User: The target is glutathione S-transferase GST-6.0 from Alphaproteobacteria: MAQYTLYCAPNTYAMCAHAVLEEVGADYTIHWVELFTDTPDPAFLAASPHCRTPALLGPDGTVFETGAVALYIAERHPGAGLVIPPDAPRRGTFLQWIHYLASTLQPDVIIQYHPEFYHSGPELQDALKDASMQRLSRVFATLEAALSEGPFFFGANPTVPDFILGTQTLWDVIFPGGDISRYPNITRHREALCQRSSVVNMLAQHHAETALRSGSNA

The starting nanobody is: EVQLVESGGGLVQPGGSLRLSCAASGFFLMLYNMSWVRQAPGKGLEWVATIDFLGKTKDYVDSVKGRFTISRDNAKKSLYLQMNSLRAEDTAVYYCAKPKFFGDEFDYRGQGTLVTVSS

Here is the predicted structure of the unmutated complex.
Amino acid sequence: MAQYTLYCAPNTYAMCAHAVLEEVGADYTIHWVELFTDTPDPAFLAASPHCRTPALLGPDGTVFETGAVALYIAERHPGAGLVIPPDAPRRGTFLQWIHYLASTLQPDVIIQYHPEFYHSGPELQDALKDASMQRLSRVFATLEAALSEGPFFFGANPTVPDFILGTQTLWDVIFPGGDISRYPNITRHREALCQRSSVVNMLAQHHAETALRSGSNA
Amino acid sequence: EVQLVESGGGLVQPGGSLRLSCAASGFFLMLYNMSWVRQAPGKGLEWVATIDFLGKTKDYVDSVKGRFTISRDNAKKSLYLQMNSLRAEDTAVYYCAKPKFFGDEFDYRGQGTLVTVSS
Repeated sequence: MAQYTLYCAPNTYAMCAHAVLEEVGADYTIHWVELFTDTPDPAFLAASPHCRTPALLGPDGTVFETGAVALYIAERHPGAGLVIPPDAPRRGTFLQWIHYLASTLQPDVIIQYHPEFYHSGPELQDALKDASMQRLSRVFATLEAALSEGPFFFGANPTVPDFILGTQTLWDVIFPGGDISRYPNITRHREALCQRSSVVNMLAQHHAETALRSGSNA
Repeated sequence: EVQLVESGGGLVQPGGSLRLSCAASGFFLMLYNMSWVRQAPGKGLEWVATIDFLGKTKDYVDSVKGRFTISRDNAKKSLYLQMNSLRAEDTAVYYCAKPKFFGDEFDYRGQGTLVTVSS
């Protein structure tokens, strides 16, 4: 029996939690789920009230929300070095970046992919995407400055907020003009994170699942 | 802006070899399985080869197996097609193609490079 079960769909926020499980060397299994279905898996619905990924079944029960799942895993595996401890310098800034990424970045990223969650009309959906892109430009300027000493938020080695950011920056569409190159520090961050075996192993599994789904739909 | 720029095409005799290159910019090449496709004169697009994002799994259309080799260099943001033992039927415009993220549907291709195999 694996210590964790991750409810996961490919090309979703679950990539963050998946990469963290890999990074800490956790004993885990992936429970691949279908999103946006009228008949969700009952175990998934019980773990994730809005049927969003990630959701995690761990030793203490179920946890949802990307930042909470990532932090929960990282704190149970302190030897991986993904956490700034409660009594250490920079703990407040560590929590700040986790919540900034979850509460300020993520809502506008969701609008870029799913404006239909907010409005059914195509012109109003386009207006929502335009407004969210203006906010994203300011968010990326903030993150660019925060990564000036880089490559990661807190130095040469990643912590939890690096995984939350780095799995979203894989989606080029979230940048103005689809162009990450306007943000050299964020670009350096993405390249550094993607060199880690945890991210490579996660991506390989998501590619394999995507291929199985394409074959099933044929 | 996503750009794919093919080069290395030309006129070559049957049995000859060419190496095609594709320079990628505007996206993080390492995230994508990448493909070569071709279009012979008066024909539709034909898939030629695909290489996975790690460069480990390579697939080819049957007509080029054993003759063509796809490769990639993620650090140089480049994709390659080594074409050996060329035949007249390999004459085509060759394109590198980028799929959607985590998908097989192509959303971008380059301008192409012409390969002519003629004696």

How does it sit?

Expert: It rests mostly against target helices. In binder CDR1, Phe28 lies against target Arg190, Glu191 and Cys194, and Met30 against Cys194. Binder Leu31 meets Leu170, and its backbone hydrogen-bonds to His207. In CDR2, Phe53 covers target Leu203, Ala204 and His207, while Leu54 meets Val200. In CDR3, Phe101 contacts target Asn11, Leu170 and Trp171, and Phe102 nestles among Asn11, Met15, Leu203, His206, His207 and Thr210.

Numbering is sequential along each chain, not an antibody scheme. Every structure and effect on binding here is computed, not measured.

User: What does G103K do? Binder Gly103 only grazes target Thr210.

Expert: Predicted affinity is essentially unchanged, so the start remains the parent, the best design so far. The lysine finds no lasting contact, which probably explains why.

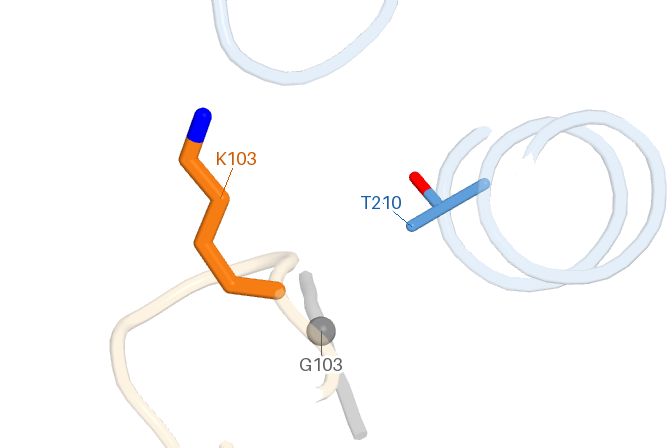
G103K near target Thr210, with the old side chain gray, the new one orange and target residues blue. In every panel, a dashed line is a polar contact in that particular model; some don't hold up in repeat predictions, and the text doesn't count them.

User: And F53L, replacing the ring over target Leu203, Ala204 and His207?

Expert: Predicted affinity falls, and the parent stays. The variant cannot be placed reliably, but leucine may be too small to cover this helical surface as a flat ring does.

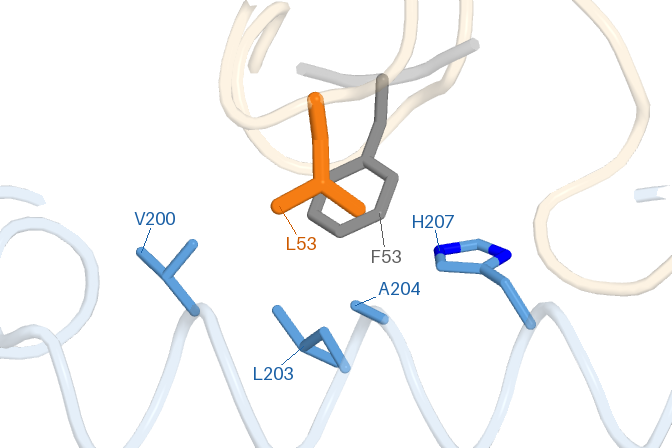
F53L beside target Val200, Leu203, Ala204 and His207.

User: What about G26T, F27R, L31M and F53Q together? Gly26 and Phe27 brush target Asp172, Leu31 meets Leu170, and Phe53 covers the Leu203 patch.

Expert: The set is computed to be unfavorable and is dropped. Its pose is uncertain. Polar glutamine on a largely nonpolar patch is one plausible cost.

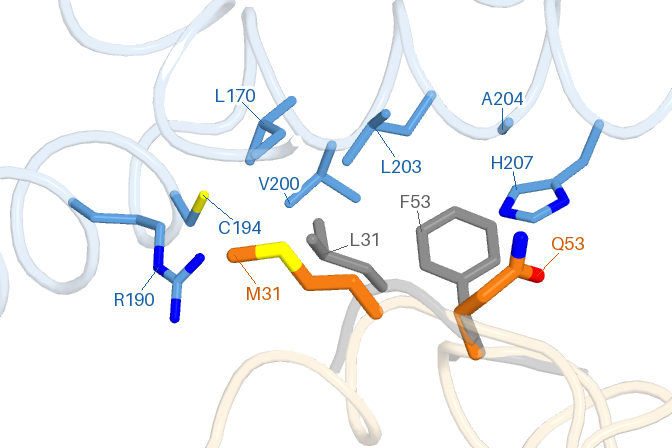
F53Q and L31M overlaid on the parent's pose, near target Leu170, Leu203 and His207.

User: Next come F28L and F53S, replacing the rings against target Arg190 and Leu203, respectively.

Expert: Predicted affinity falls, so both phenylalanines stay. No dependable pose emerges, though shrinking both side chains probably sacrifices buried surface.

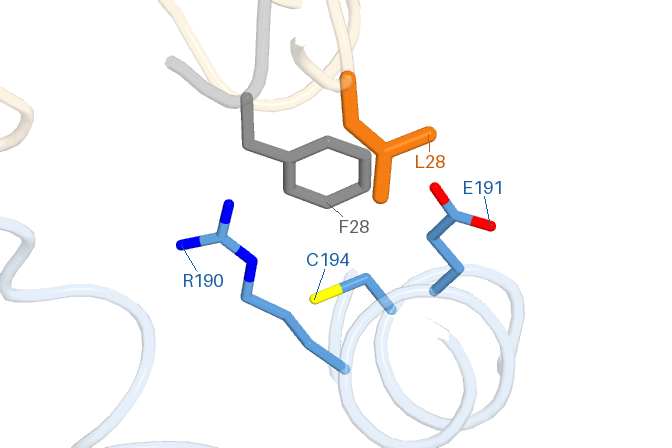
F28L beside target Arg190, Glu191 and Cys194.

User: How do F28W, L31M, N33V and F101L fare? Phe28 lies on target Arg190, Leu31 and Phe101 share Leu170, and Asn33 skims His207.

Expert: They are computed to be unfavorable, and the parent stands. Tryptophan might crowd its site, but without a trustworthy pose the cause stays open.

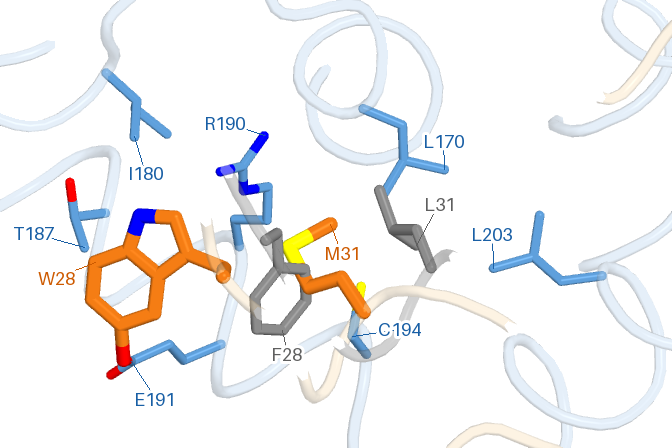
F28W and L31M near target Leu170, Arg190, Glu191 and Cys194.

User: And L54W, where the leucine rests on target Val200?

Expert: Predicted affinity holds about level, and leucine is retained. Tryptophan meets the same valine, so its extra bulk apparently adds little.

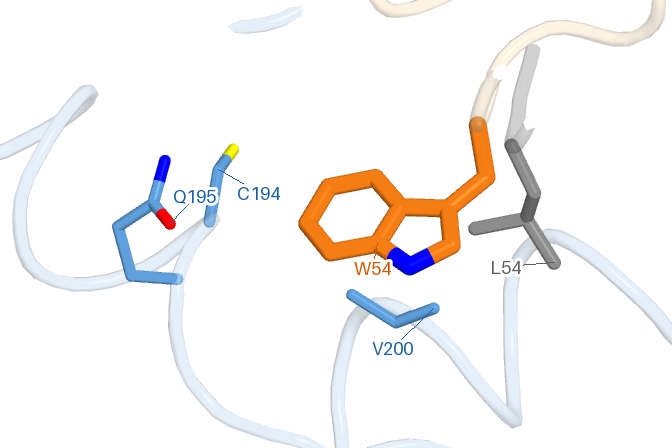
L54W near target Cys194, Gln195 and Val200.

User: What of F27H with F101Q? Phe27 grazes target Asp172, and Phe101 contacts Asn11, Leu170 and Trp171.

Expert: The pair lowers predicted affinity and is not kept. The pose is unresolved. Both substitutions make the loops more polar, and either could be responsible.

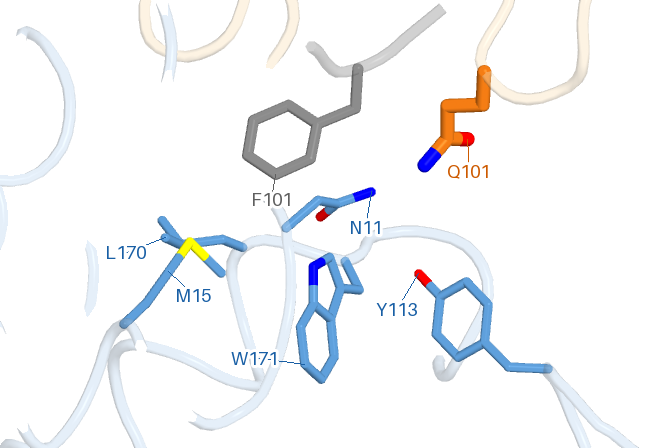
F101Q overlaid on the parent's pose, near target Asn11, Leu170 and Trp171.

User: The next step combines L29M, P99G, K100G and F101L. Only Phe101 has steady target contacts, around Trp171.

Expert: Predicted affinity falls, leaving the parent in place. There is no reliable pose, but adjacent glycines may loosen CDR3 and make it costlier to order.

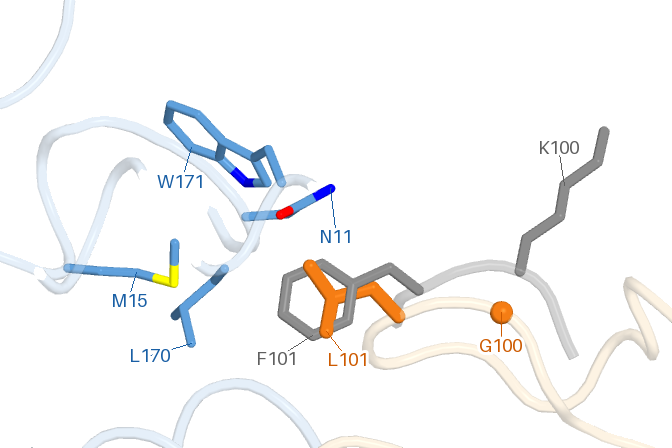
F101L and K100G near target Asn11, Met15, Leo170 and Trp171.

User: What about D104T? Asp104 lightly touches target Ser214.

Expert: Predicted affinity rises, and this becomes the parent. Thr104 hydrogen-bonds to Ser214. That bond may help, as may removing a charge that is costly to shield from water.

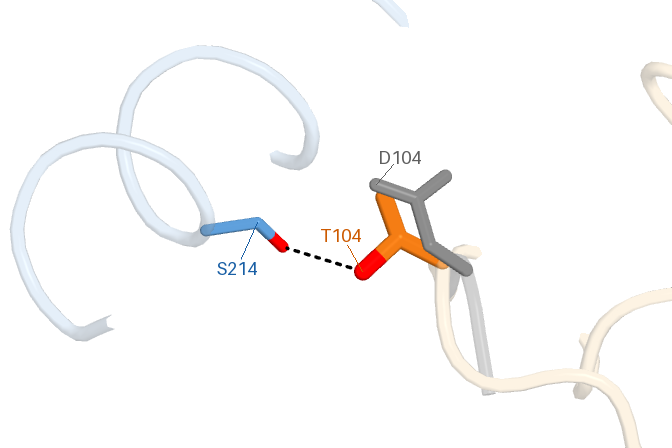
D104T beside target Ser214.

User: And F101T with F106I? Phe101 lies against target Asn11, Leu170 and Trp171, while Phe106 has no steady partner.

Expert: The pair is computed to be favorable and carries forward. Thr101 keeps only Asn11. Binder Phe28 trades target Glu191 for Leu170, and Met30 gains Leu203. A smaller residue at 101 may let CDR1 settle differently, though neither substitution is isolated.

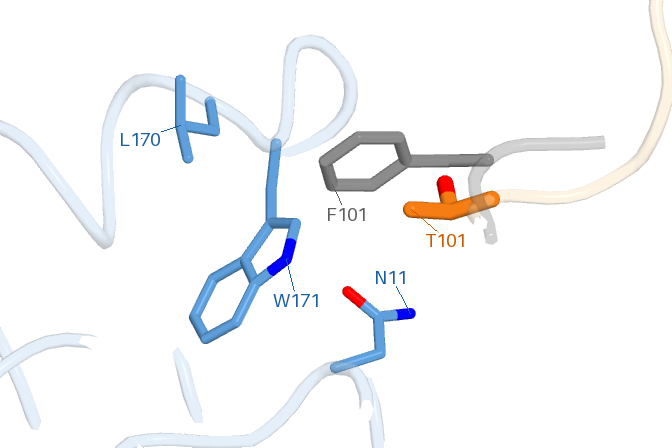
F101T near target Asn11, Leu170 and Trp171.

User: How about G26E, F28D, N33Q and F53A? Gly26 skims target Asp172 and Asn33 skims His207, while the rings cover the Arg190 and Leu203 patches.

Expert: Predicted affinity falls sharply, and none is kept. The variant has no clear placement. Losing both aromatic contacts is the likeliest cause.

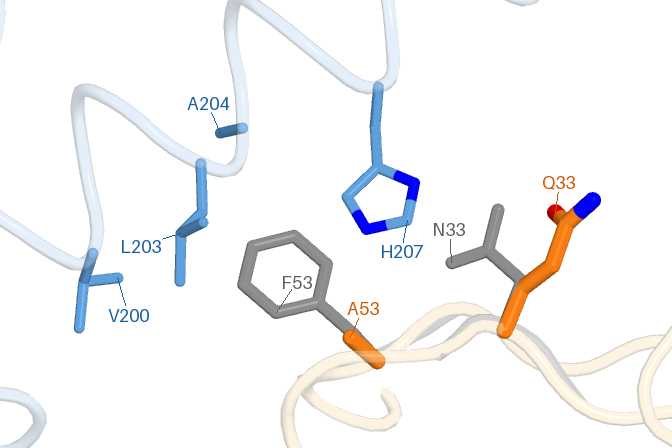
F53A and N33Q overlaid on the parent's pose, near target Leu203, Ala204 and His207.

User: What do N33R and G103R do? The old residues just reach target His207 and Thr210, respectively.

Expert: They are computed to be strongly unfavorable, so the parent stays. The arginines touch those residues lightly, with Arg33 also brushing Ala211. Binder Phe102 gains target Pro10 and a backbone hydrogen bond to Thr210, while Met30 loses Leu203. These contacts do not explain so large a drop.

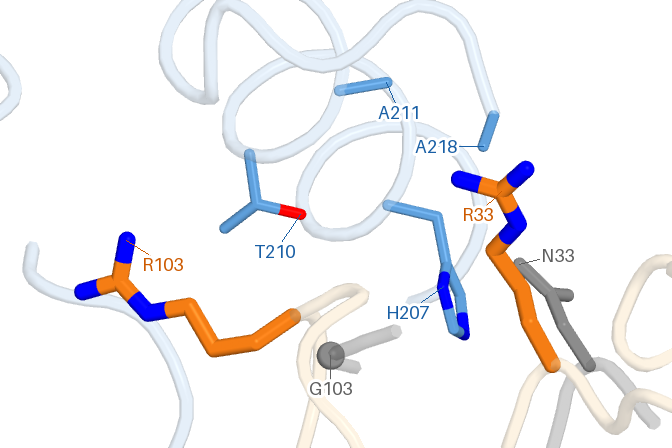
N33R and G103R near target His207, Thr210 and Ala211.

User: And F28D with G103T? Phe28 sits on target Leu170, Arg190 and Cys194, and Gly103 grazes Thr210.

Expert: Predicted affinity falls steeply, and the pair is discarded. No pose is convincing. Aspartate probably suits this partly nonpolar site poorly, despite the nearby arginine, but the threonine may contribute.

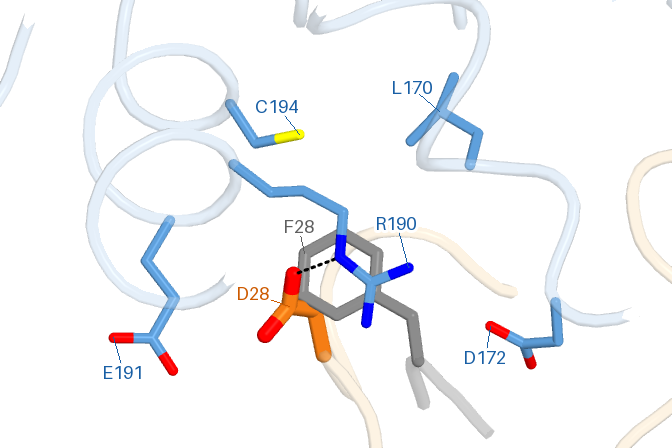
F28D near target Leu170, Arg190, Glu191 and Cys194.

User: What about F102R alone? Phe102 sits among target Asn11, Met15, Leu203, His206, His207 and Thr210.

Expert: It is computed to be highly unfavorable, so phenylalanine stays. Arginine makes only glancing contacts, including target Pro10, Asn11 and Phe36. Binder Thr104 rests on Ser214, and Met30 loses Leu203. A flexible, charged side chain seems unable to fill the ring's pocket.

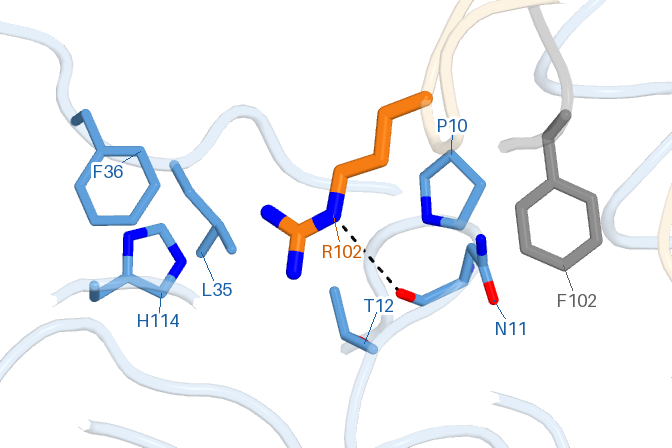
F102R with the parent overlaid on the new pose, near target Pro10, Asn11, Leu35 and Phe36.

User: Next are F28G, M30D, L31Q and L54D. Between them, the old residues cover target Leu170, Arg190, Cys194, Val200 and Leu203.

Expert: A large fall in predicted affinity leaves the parent standing. The binding geometry is uncertain, but stripping so much hydrophobic surface is a likely cause.

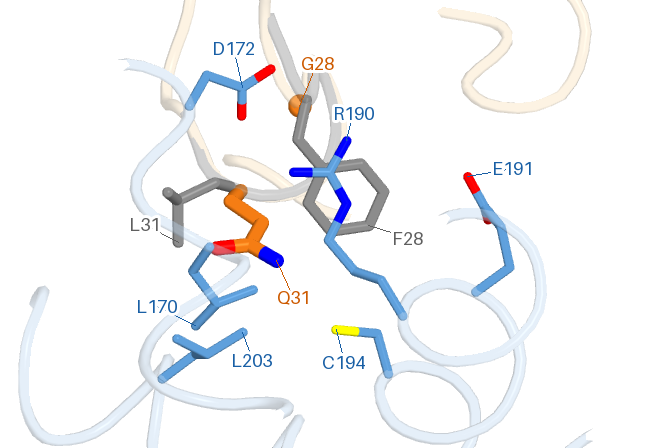
F28G and L31Q overlaid on the parent's pose, near target Leu170, Arg190, Cys194 and Leu203.

User: And L31V, K56E, T101L and T104S? Leu31 meets target Leu170, Leu203 and His207, Lys56 has no steady partner, Thr101 meets Asn11, and Thr104 now only brushes Ser214.

Expert: Predicted affinity rises, making this the parent. Val31 preserves the packing and backbone hydrogen bond, Glu56 stays free, and Ser104 still brushes Ser214. Leu101 lightly touches target Asn11, Leu170 and Trp171. Binder Phe28 regains Glu191, while Met30 loses Leu203. These modest shifts single out no substitution.

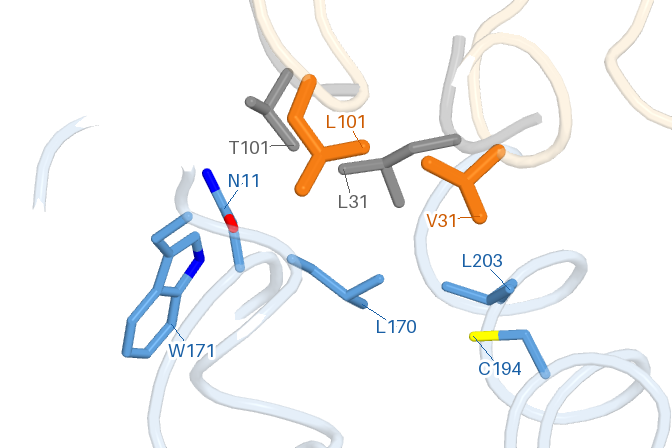
L31V and T101L near target Asn11, Leu170, Trp171 and Leu203.

User: What of F27M, F28T, N33Y and G103H? Phe27 grazes target Asp172, Phe28 covers the Arg190 patch, Asn33 now hydrogen-bonds to His207, and Gly103 skims Thr210.

Expert: The set is computed to be very unfavorable and is dropped. Its pose is unclear, though losing the Phe28 ring and the Asn33 bond could both matter.

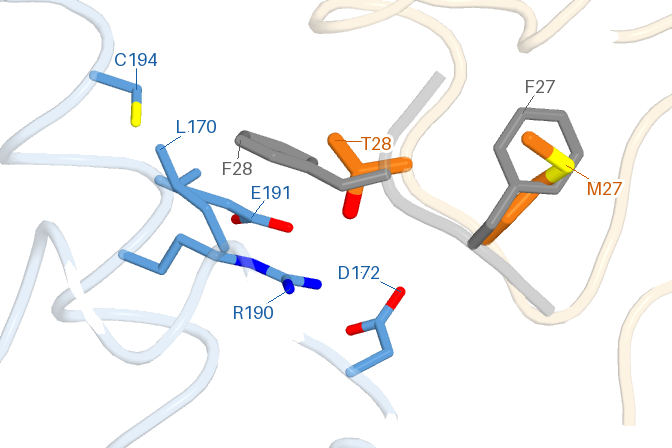
F28T and F27M overlaid on the parent's pose, near target Leu170, Asp172 and Arg190.

User: Which design ranks highest, and what does this target want?

Expert: The best carries L31V, K56E, F101L, D104S and F106I, with predicted affinity far above the start: EVQLVESGGGLVQPGGSLRLSCAASGFFLMVYNMSWVRQAPGKGLEWVATIDFLGETKDYVDSVKGRFTISRDNAKKSLYLQMNSLRAEDTAVYYCAKPKLFGSEIDYRGQGTLVTVSS

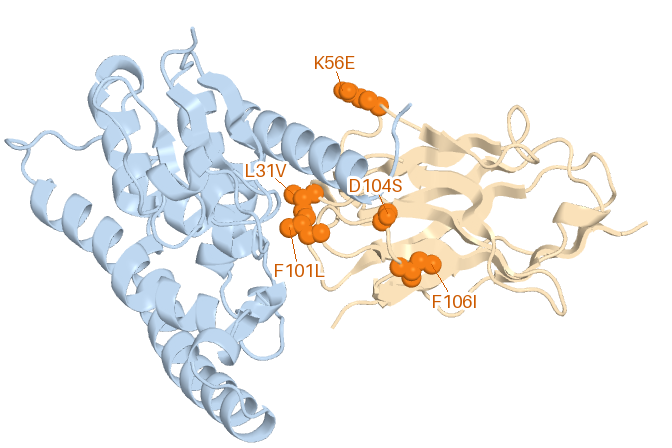
The final complex, with the target pale blue, the binder pale orange and side chains that differ from the start as orange spheres.

The predictions favor aromatic rings on the target's helices: binder Phe102 in the pocket by Met15 and His206, Phe53 over Leu203 and Ala204, and Phe28 against Leu170, Arg190 and Cys194. Single substitutions support the first two, while the case for Phe28 rests on combined changes.

Around these, they favor hydrophobic side chains at binder positions 30, 31 and 54, with Asn33 and the backbone of residue 31 hydrogen-bonding to target His207. A small, neutral hydroxyl residue suits position 104, and 101 need not be aromatic. Extra bulk at 54 brings no clear predicted gain. The predictions argue against shrinking or charging the main rings, pairing arginines at 33 and 103 and, more tentatively, adding glycines to CDR3.